# Designing a minibinder against a BrnT family toxin

The target was a BrnT family toxin from the Microgenomates group.

Target sequence: MKFKDLAGFDWNKANKQKNLVKHKVYYKECEEVFFNKPLIFFQDEKHSLKEKRYGVFGQTNNKRLLTIIFTIRNNKVRAISARDQNKKERKQYEQN

Starting binder: MSAQEKIEEFARELRETFSKEDIENFPRMNERLQRIISDPDITKKERLLLVRAIADFFDELNQ

Co-folded model of the target and the binder:
């Protein structure tokens, strides 16, 4: 089966501001995580039947460790939330 | 083998190796992901294709 590549990221003004205000995460930092390594995927504990959600642990270009919950909408990555990794997540991430 | 073909084979390997009952095997699954991410033929150009493959695999597990 051939996979279609994703066309990029789905940003609007509201979700850029939400992550910046709530967690001090700039939207470009969110994008960087997907292109750096290690990149650790996990299942989001709160699944929605309306929209599938996925989790990643990763790092920005400046080595900031983030946890991102995202969905795929209209063939694009849409960040639902992006925040700094907590202690347990950092321990798991650094062991990879 | 092209980068896309390597990613398709990776996705097939995940489906063949892990089932719904194997949800605790995330460390093994992520170890395999780190191997393909580090493949010199897989560059940042293919990263979003890999993201799609993982998302599709998770969707299949939760059916």
């Amino acid at each position: 089966m051939k996979f279609k590549d994703l066309a990029g990221f789905d940003w609007n003004k509201a979700n850029k501001q939400k992550n910046l205000v709530k967690h001090k995460v700039y939207y470009k930092e969110c994008e960087e995580v997907f292109f750096n390594k290690p990149l650790i995927f996990f299942q989001d504990e709160k699944h929605s039947l309306k929209e599938k959600r996925y989790g990643v642990f990763g790092q920005t270009n400046n080595k900031r460790l983030l946890t991102i919950i995202f969905t795929i909408r209209n063939n694009k990555v849409r960040a639902i939330s992006a925040r700094d990794q907590n202690k347990k997540e950092r321990k798991q991430y650094e062991q990879n | 083998m092209s980068a896309q073909e390597k990613i398709e084979e990776f996705a097939r390997e995940l489906r063949e190796t892990f089932s719904k009952e194997d949800i605790e095997n995330f460390p093994r699954m992520n170890e395999r992901l780190q191997r393909i991410i580090s493949d010199p033929d897989i560059t940042k150009k293919e990263r979003l294709l890999l993201v799609r493959a993982i998302a599709d695999f998770f969707d299949e597990l939760n059916q």

Every structure and every change in binding described here was predicted by computer, not measured at the bench.

## Helix 3 and the target's N-terminal segment

Round 1 introduced F26Q, L48H, R52Y and D59L into the starting design, which served as the first reference. The variant ranked far worse and could not be placed reliably on the target. Binder L48 had rested against target L6, G8, F9 and F35, a largely nonpolar patch that probably suited histidine less well. The other changes replaced partners of target Q43, N75 and Y54, however, so no single cause stood out.

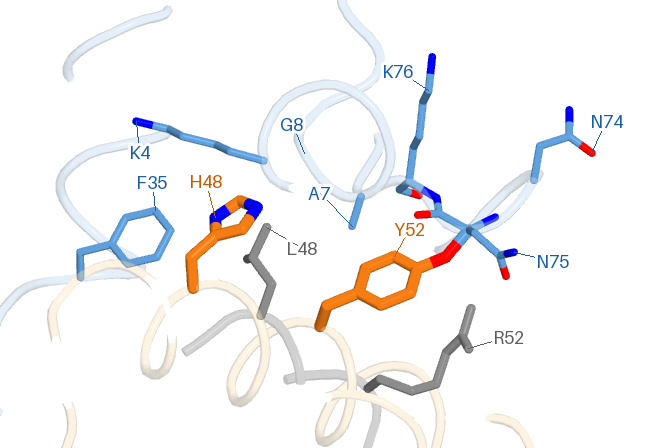
R52Y and L48H near target K4, G8, F35 and N75, with old side chains in gray, new ones in orange and target residues in blue. Each close-up shows one of several predicted models, with close polar atoms joined by dashes; the text goes by what most predictions agree on, which may be fewer bonds.

With I23M, F26Y, R47Y and L48K in round 2, predicted affinity fell sharply. No dependable binding arrangement emerged. Binder R47 had hydrogen-bonded to the backbone of target F34 and N36, which tyrosine could hardly copy, and lysine brought a charge to the greasy site of binder L48.

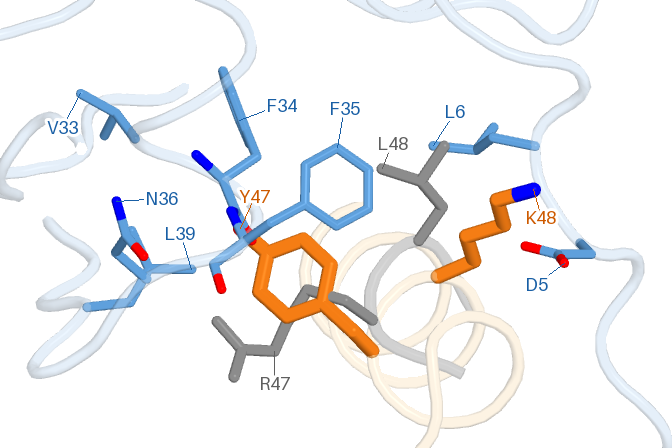
R47Y and L48K laid onto the reference pose, beside target L6, F34, F35 and N36.

Round 3 paired L33M with R52M, and the modelled interface deteriorated severely. In binder helix 2, M33 kept target F41 and added L39. In helix 3, R52 had lain along target F3 and L6 and hydrogen-bonded to N75 and the K4 backbone; methionine made neither bond and leaned toward target I72 and N75. Losing this polar, charged group may have outweighed the new nonpolar contacts.

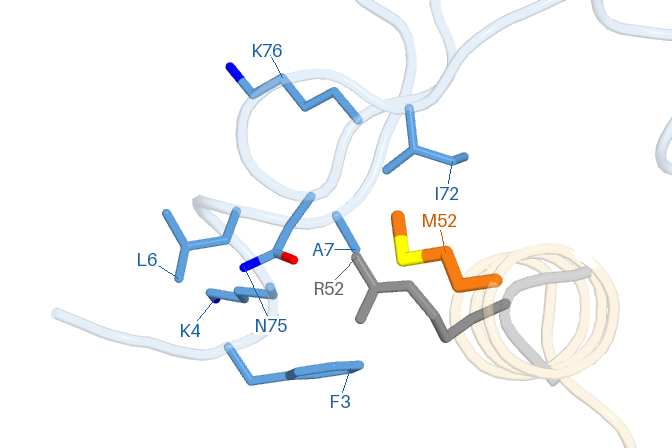
R52M among target F3, K4, L6, I72 and N75.

E8T and R15K, the helix 1 changes of round 4, left predicted affinity essentially unchanged. Binder E8 had covered target M1, K2 and F3, whereas threonine only grazed F3, and position 15 had hardly participated. Helix 1 therefore seemed to contribute little at these positions. The starting design remained the reference.

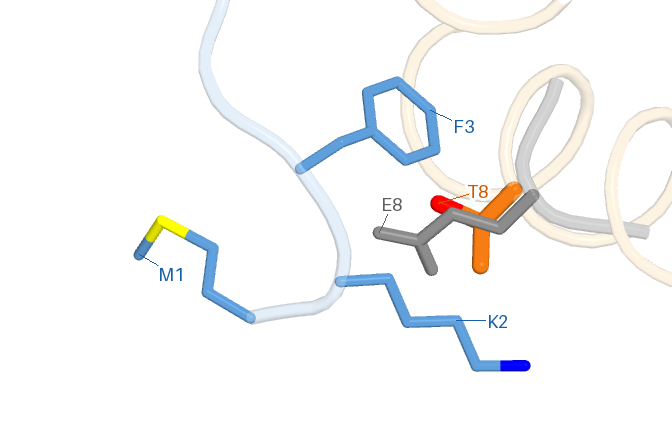
E8T beside target M1, K2 and F3.

The round 5 variant, carrying Q4R, I23V, K44I and R52Y, ranked worse. Binder positions 4 and 23 had been marginal, and I44 met target F35 as lysine had. Binder Y52 stayed against target F3 and L6 but lacked arginine's hydrogen bonds, and the bond from binder N62 to target Q43 also disappeared. These polar losses offered a plausible explanation.

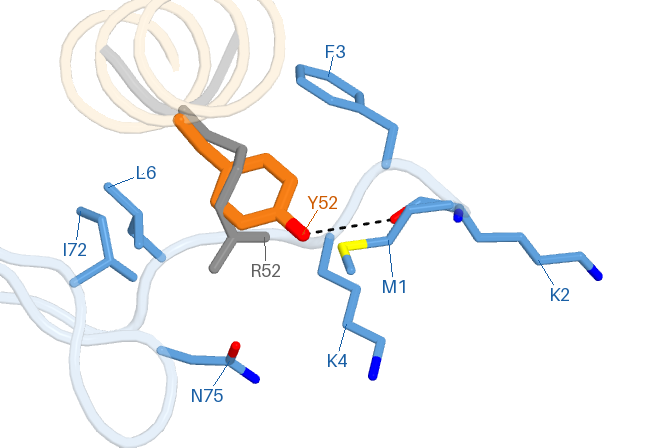
R52Y with target F3, K4, L6 and N75.

## The hydrophobic patch around target F41 and F70

In round 6, K44E and V51E brought a large decrease in predicted affinity. The binder no longer found a well-defined position. Its V51 had been enclosed by target L6, F34, F41 and F70, where a carboxylate would shed water without finding a countercharge. That was the likelier problem, although the charge reversal beside target F35 could have contributed.

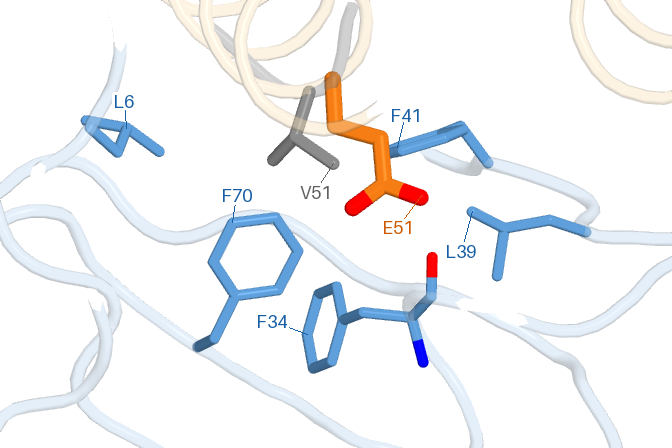
V51E laid onto the reference pose, among target L6, F34, F41 and F70.

Round 7 combined E8S, V51I, R52V and D59N, and the design ranked far worse. The larger I51 of the binder retained target F34 and F70 but traded L6 and F41 for L39. Binder V52 lost arginine's hydrogen bonds, and N59 lost the one to target Y54. With so much of helix 3 disturbed, the effect of isoleucine itself could not be judged.

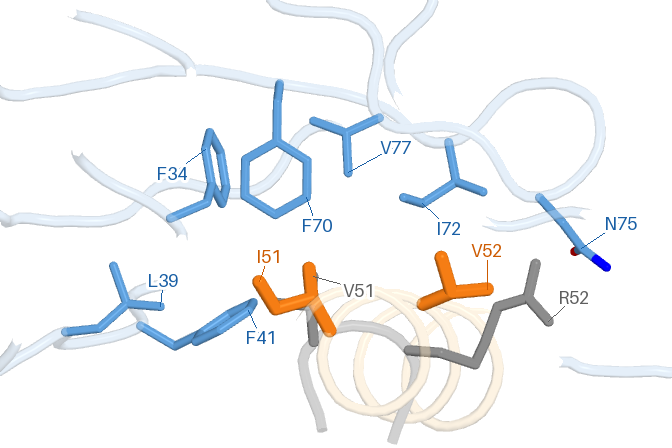
V51I and R52V with target F34, L39, F41, F70, I72 and N75.

After F26M and L33V in round 8, the modelled interface improved. Binder M26 gave up the contact with target Q43, while the smaller V33 still reached F41. The gains appeared elsewhere: binder M29 joined target F41, binder K45 formed a salt bridge with target D5, and binder R47 added a hydrogen bond to the target's F35 backbone. Trimming helix 2 may have let the binder settle more closely. Both changes were carried forward in the new reference.

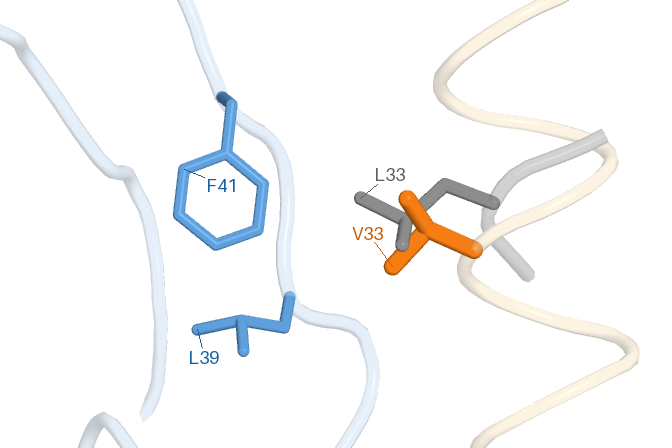
L33V beside target L39 and F41.

Predicted affinity decreased with A53M and D59R in round 9. Binder M53 touched target F3, as alanine had. Binder D59 had hydrogen-bonded to target Y54 and lain beside target K52, but arginine only brushed them. A lost bond and a positive charge next to lysine could account for the decline.

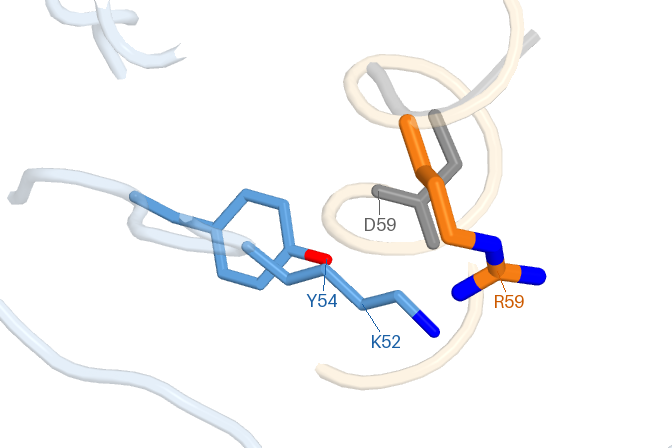
D59R beside target K52 and Y54.

## The target's strands and their flanking loops

Round 10 made R15L, A53L, I54E and F58A, and the variant ranked far worse. Its placement was too uncertain to read contacts from. Binder I54 had leaned on target F41, an unpromising neighbor for glutamate, and binder F58 had spanned target F41, F42, Q43 and Y54, well beyond alanine's reach.

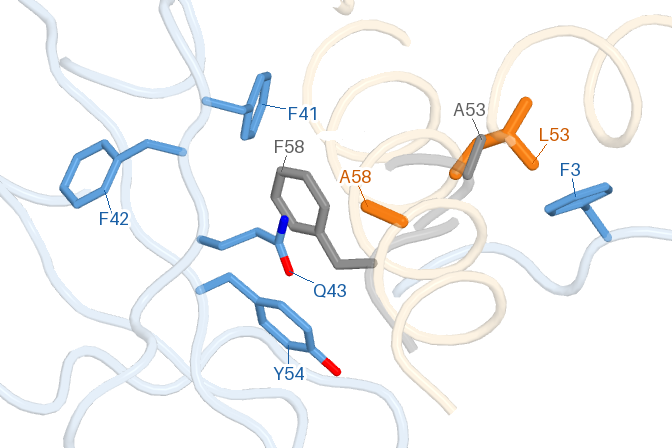
F58A and A53L laid onto the reference pose, with target F3, F41, F42, Q43 and Y54.

A11E, M29Q, N30S and A55Q made up round 11, in which the modelled interface deteriorated badly. No credible complex was predicted. Binder A11, M29 and A55 had faced the rings of target F3, F41 and Y54, respectively, and each became a long polar residue. Serine may also have been too short to preserve the hydrogen bond from binder N30 to the target's F41 backbone.

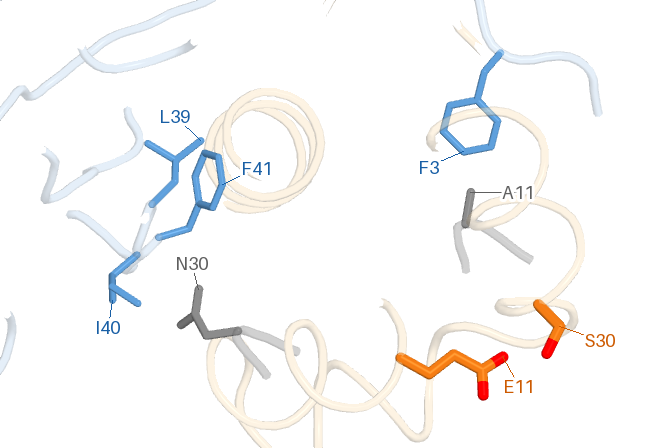
N30S and A11E laid onto the reference pose, near target F3, I40 and F41.

Round 12 tested L48I with I54K, and predicted affinity dropped steeply. The binder's position was again unresolved. Lysine, like glutamate earlier, put a charge at binder position 54 against target F41, suggesting that neither sign suited this site. Isoleucine kept binder position 48 nonpolar, but its branching near the backbone may have fitted target L6 and F35 poorly.

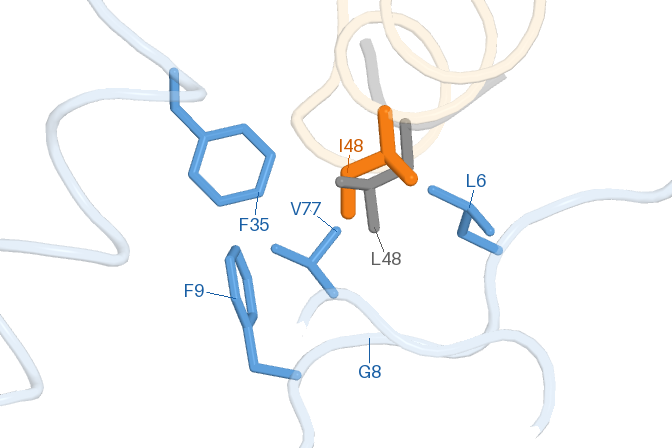
L48I laid onto the reference pose, among target L6, G8, F9 and F35.

R15L, Q34R, R47Q and R52K in round 13 left the ranking about level. Binder R34 lost target P38 and L39, binder Q47 kept target F35 but none of arginine's backbone bonds, and binder K52 merely skimmed target I72. The contacts did not explain this tolerance, and those hydrogen bonds were evidently dispensable here. Unlike earlier replacements at binder position 52, lysine kept the positive charge, which may have mattered more. The round 8 design remained the reference.

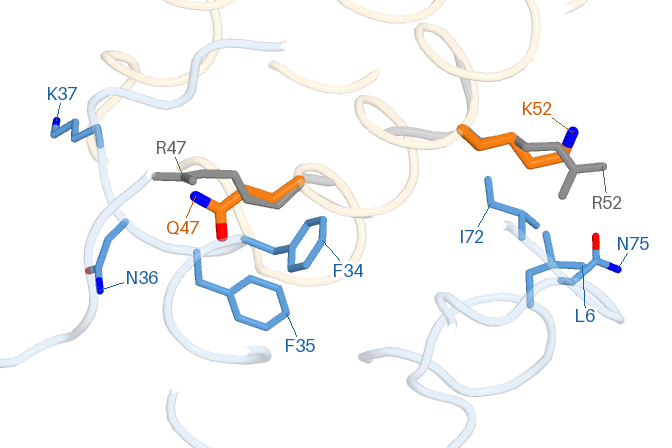
R47Q and R52K with target L6, F34, F35, N36, I72 and N75.

## Around target Q43 and Y54

The design ranked worse with A53F and F58V in round 14. Binder F53 failed to hold alanine's contact with target F3, and V58 reached only target Y54. Binder M26 took over target F41, F42 and Q43, but binder M29, V33 and V51 all left F41. Thinner coverage of that ring may have been the cost.

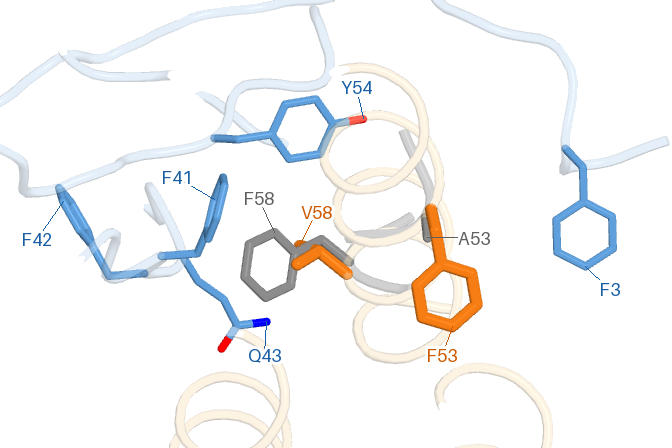
F58V and A53F with target F3, F41, F42, Q43 and Y54.

In round 15, L49H and F58S lowered predicted affinity. Binder H49 stayed on target F3 and gained a hydrogen bond to target D5. Binder S58 retained only target Y54, and binder M29 and V33 again withdrew from target F41. The new bond apparently did not repay the lost nonpolar contact.

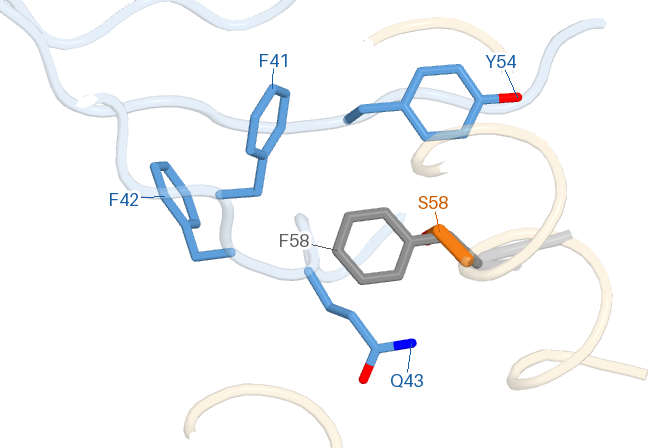
F58S near target F41, F42, Q43 and Y54.

Round 16 introduced M26T and N30L, and the modelled interface deteriorated greatly. Binder position 26 made no lasting contact before or after. Binder N30, however, had touched target I40 and hydrogen-bonded to the F41 backbone, and leucine did neither; binder M29 also left target F41. As with serine earlier, the result suggested that asparagine helped anchor helix 2 to the strand.

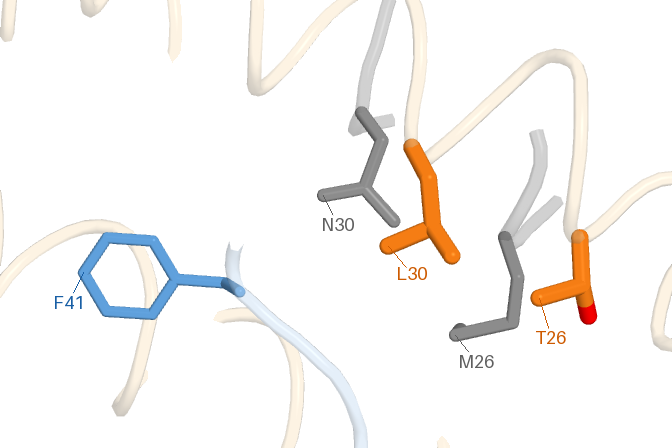
N30L and M26T near target F41, with the old binder laid onto the new pose.

With I23P, S38D, A55T and F58I in round 17, predicted affinity increased. Binder P23 stayed clear of the target, while D38 turned a glancing contact with target K37 into a salt bridge. Binder T55 kept target Y54 and added F70. Like valine earlier, binder I58 met only target Y54 while binder M26 covered target F41, F42 and Q43, but this time binder M29 stayed on F41.

The gains seemed to outweigh the loss of three interactions, binder V33 with target F41, binder K45 with target D5 and binder R47 with the target's F35 backbone, though no change could be credited alone. All four changes entered the new reference.

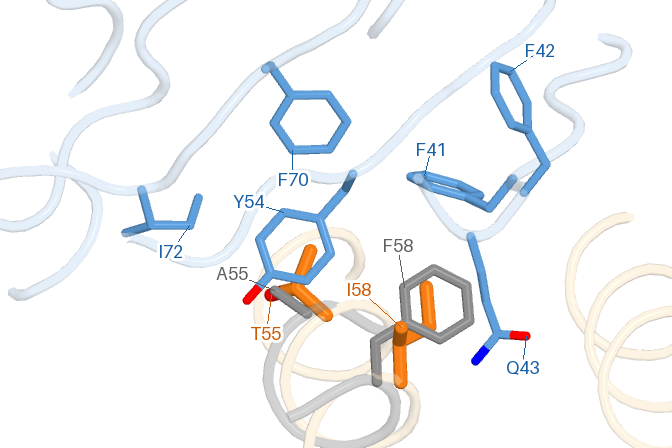
F58I and A55T with target F41, F42, Q43, Y54, F70 and I72.

## The loop around target F35

Round 18 applied Q34L, R47G, L48A and L49Y, and the variant ranked far worse. The binder shifted on the target. Its L34 and G47 lacked the earlier bonds to the target backbone, while its Y49 still met target F3. Binder A48 retained only target L6, abandoning G8, F9 and F35. Since round 13 had tolerated losing those bonds, the shrunken position 48 and a helix-loosening glycine were the stronger suspects.

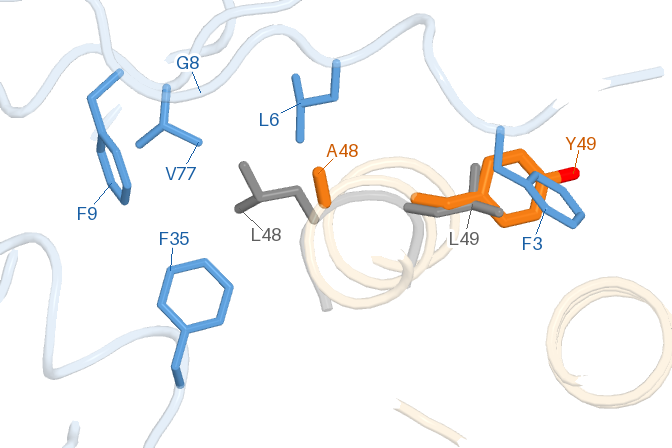
L48A and L49Y among target F3, L6, G8, F9 and F35.

## The complete interface

The best design was that of round 17, carrying I23P, F26M, L33V, S38D, A55T and F58I. It ranked far better than the start, and its interface was predicted with confidence.

Final binder: MSAQEKIEEFARELRETFSKEDPENMPRMNERVQRIIDDPDITKKERLLLVRAITDFIDELNQ

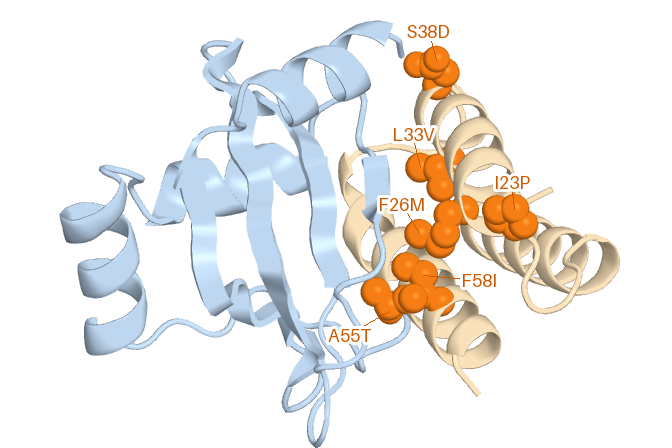
The final complex, with the target in pale blue, the binder in pale orange and side chains that differ from the start as orange spheres.

The predictions favored a nonpolar core supplied by binder helices 2 and 3: L48 against target L6, G8, F9 and F35, V51 against target F70, and M26, M29 and I54 around target F41. Every variant replacing binder L48, V51 or I54 ranked far worse, although each carried other changes too. Beside target Y54, compact T55 and aliphatic I58 served the binder well together, so position 58 needed no ring when M26 covered the neighboring strand.

Around that core, the predictions favored binder N30 bonded to the target's F41 backbone, D59 beside target K52 and Y54, D38 opposite target K37, and a positive residue at binder position 52. They tolerated changes at binder positions 8 and 15, and polar replacements at 34 and 47. They disfavored designs with bulk at binder position 53, very small residues at 48 or 58 and, above all, charges at 48, 51 or 54.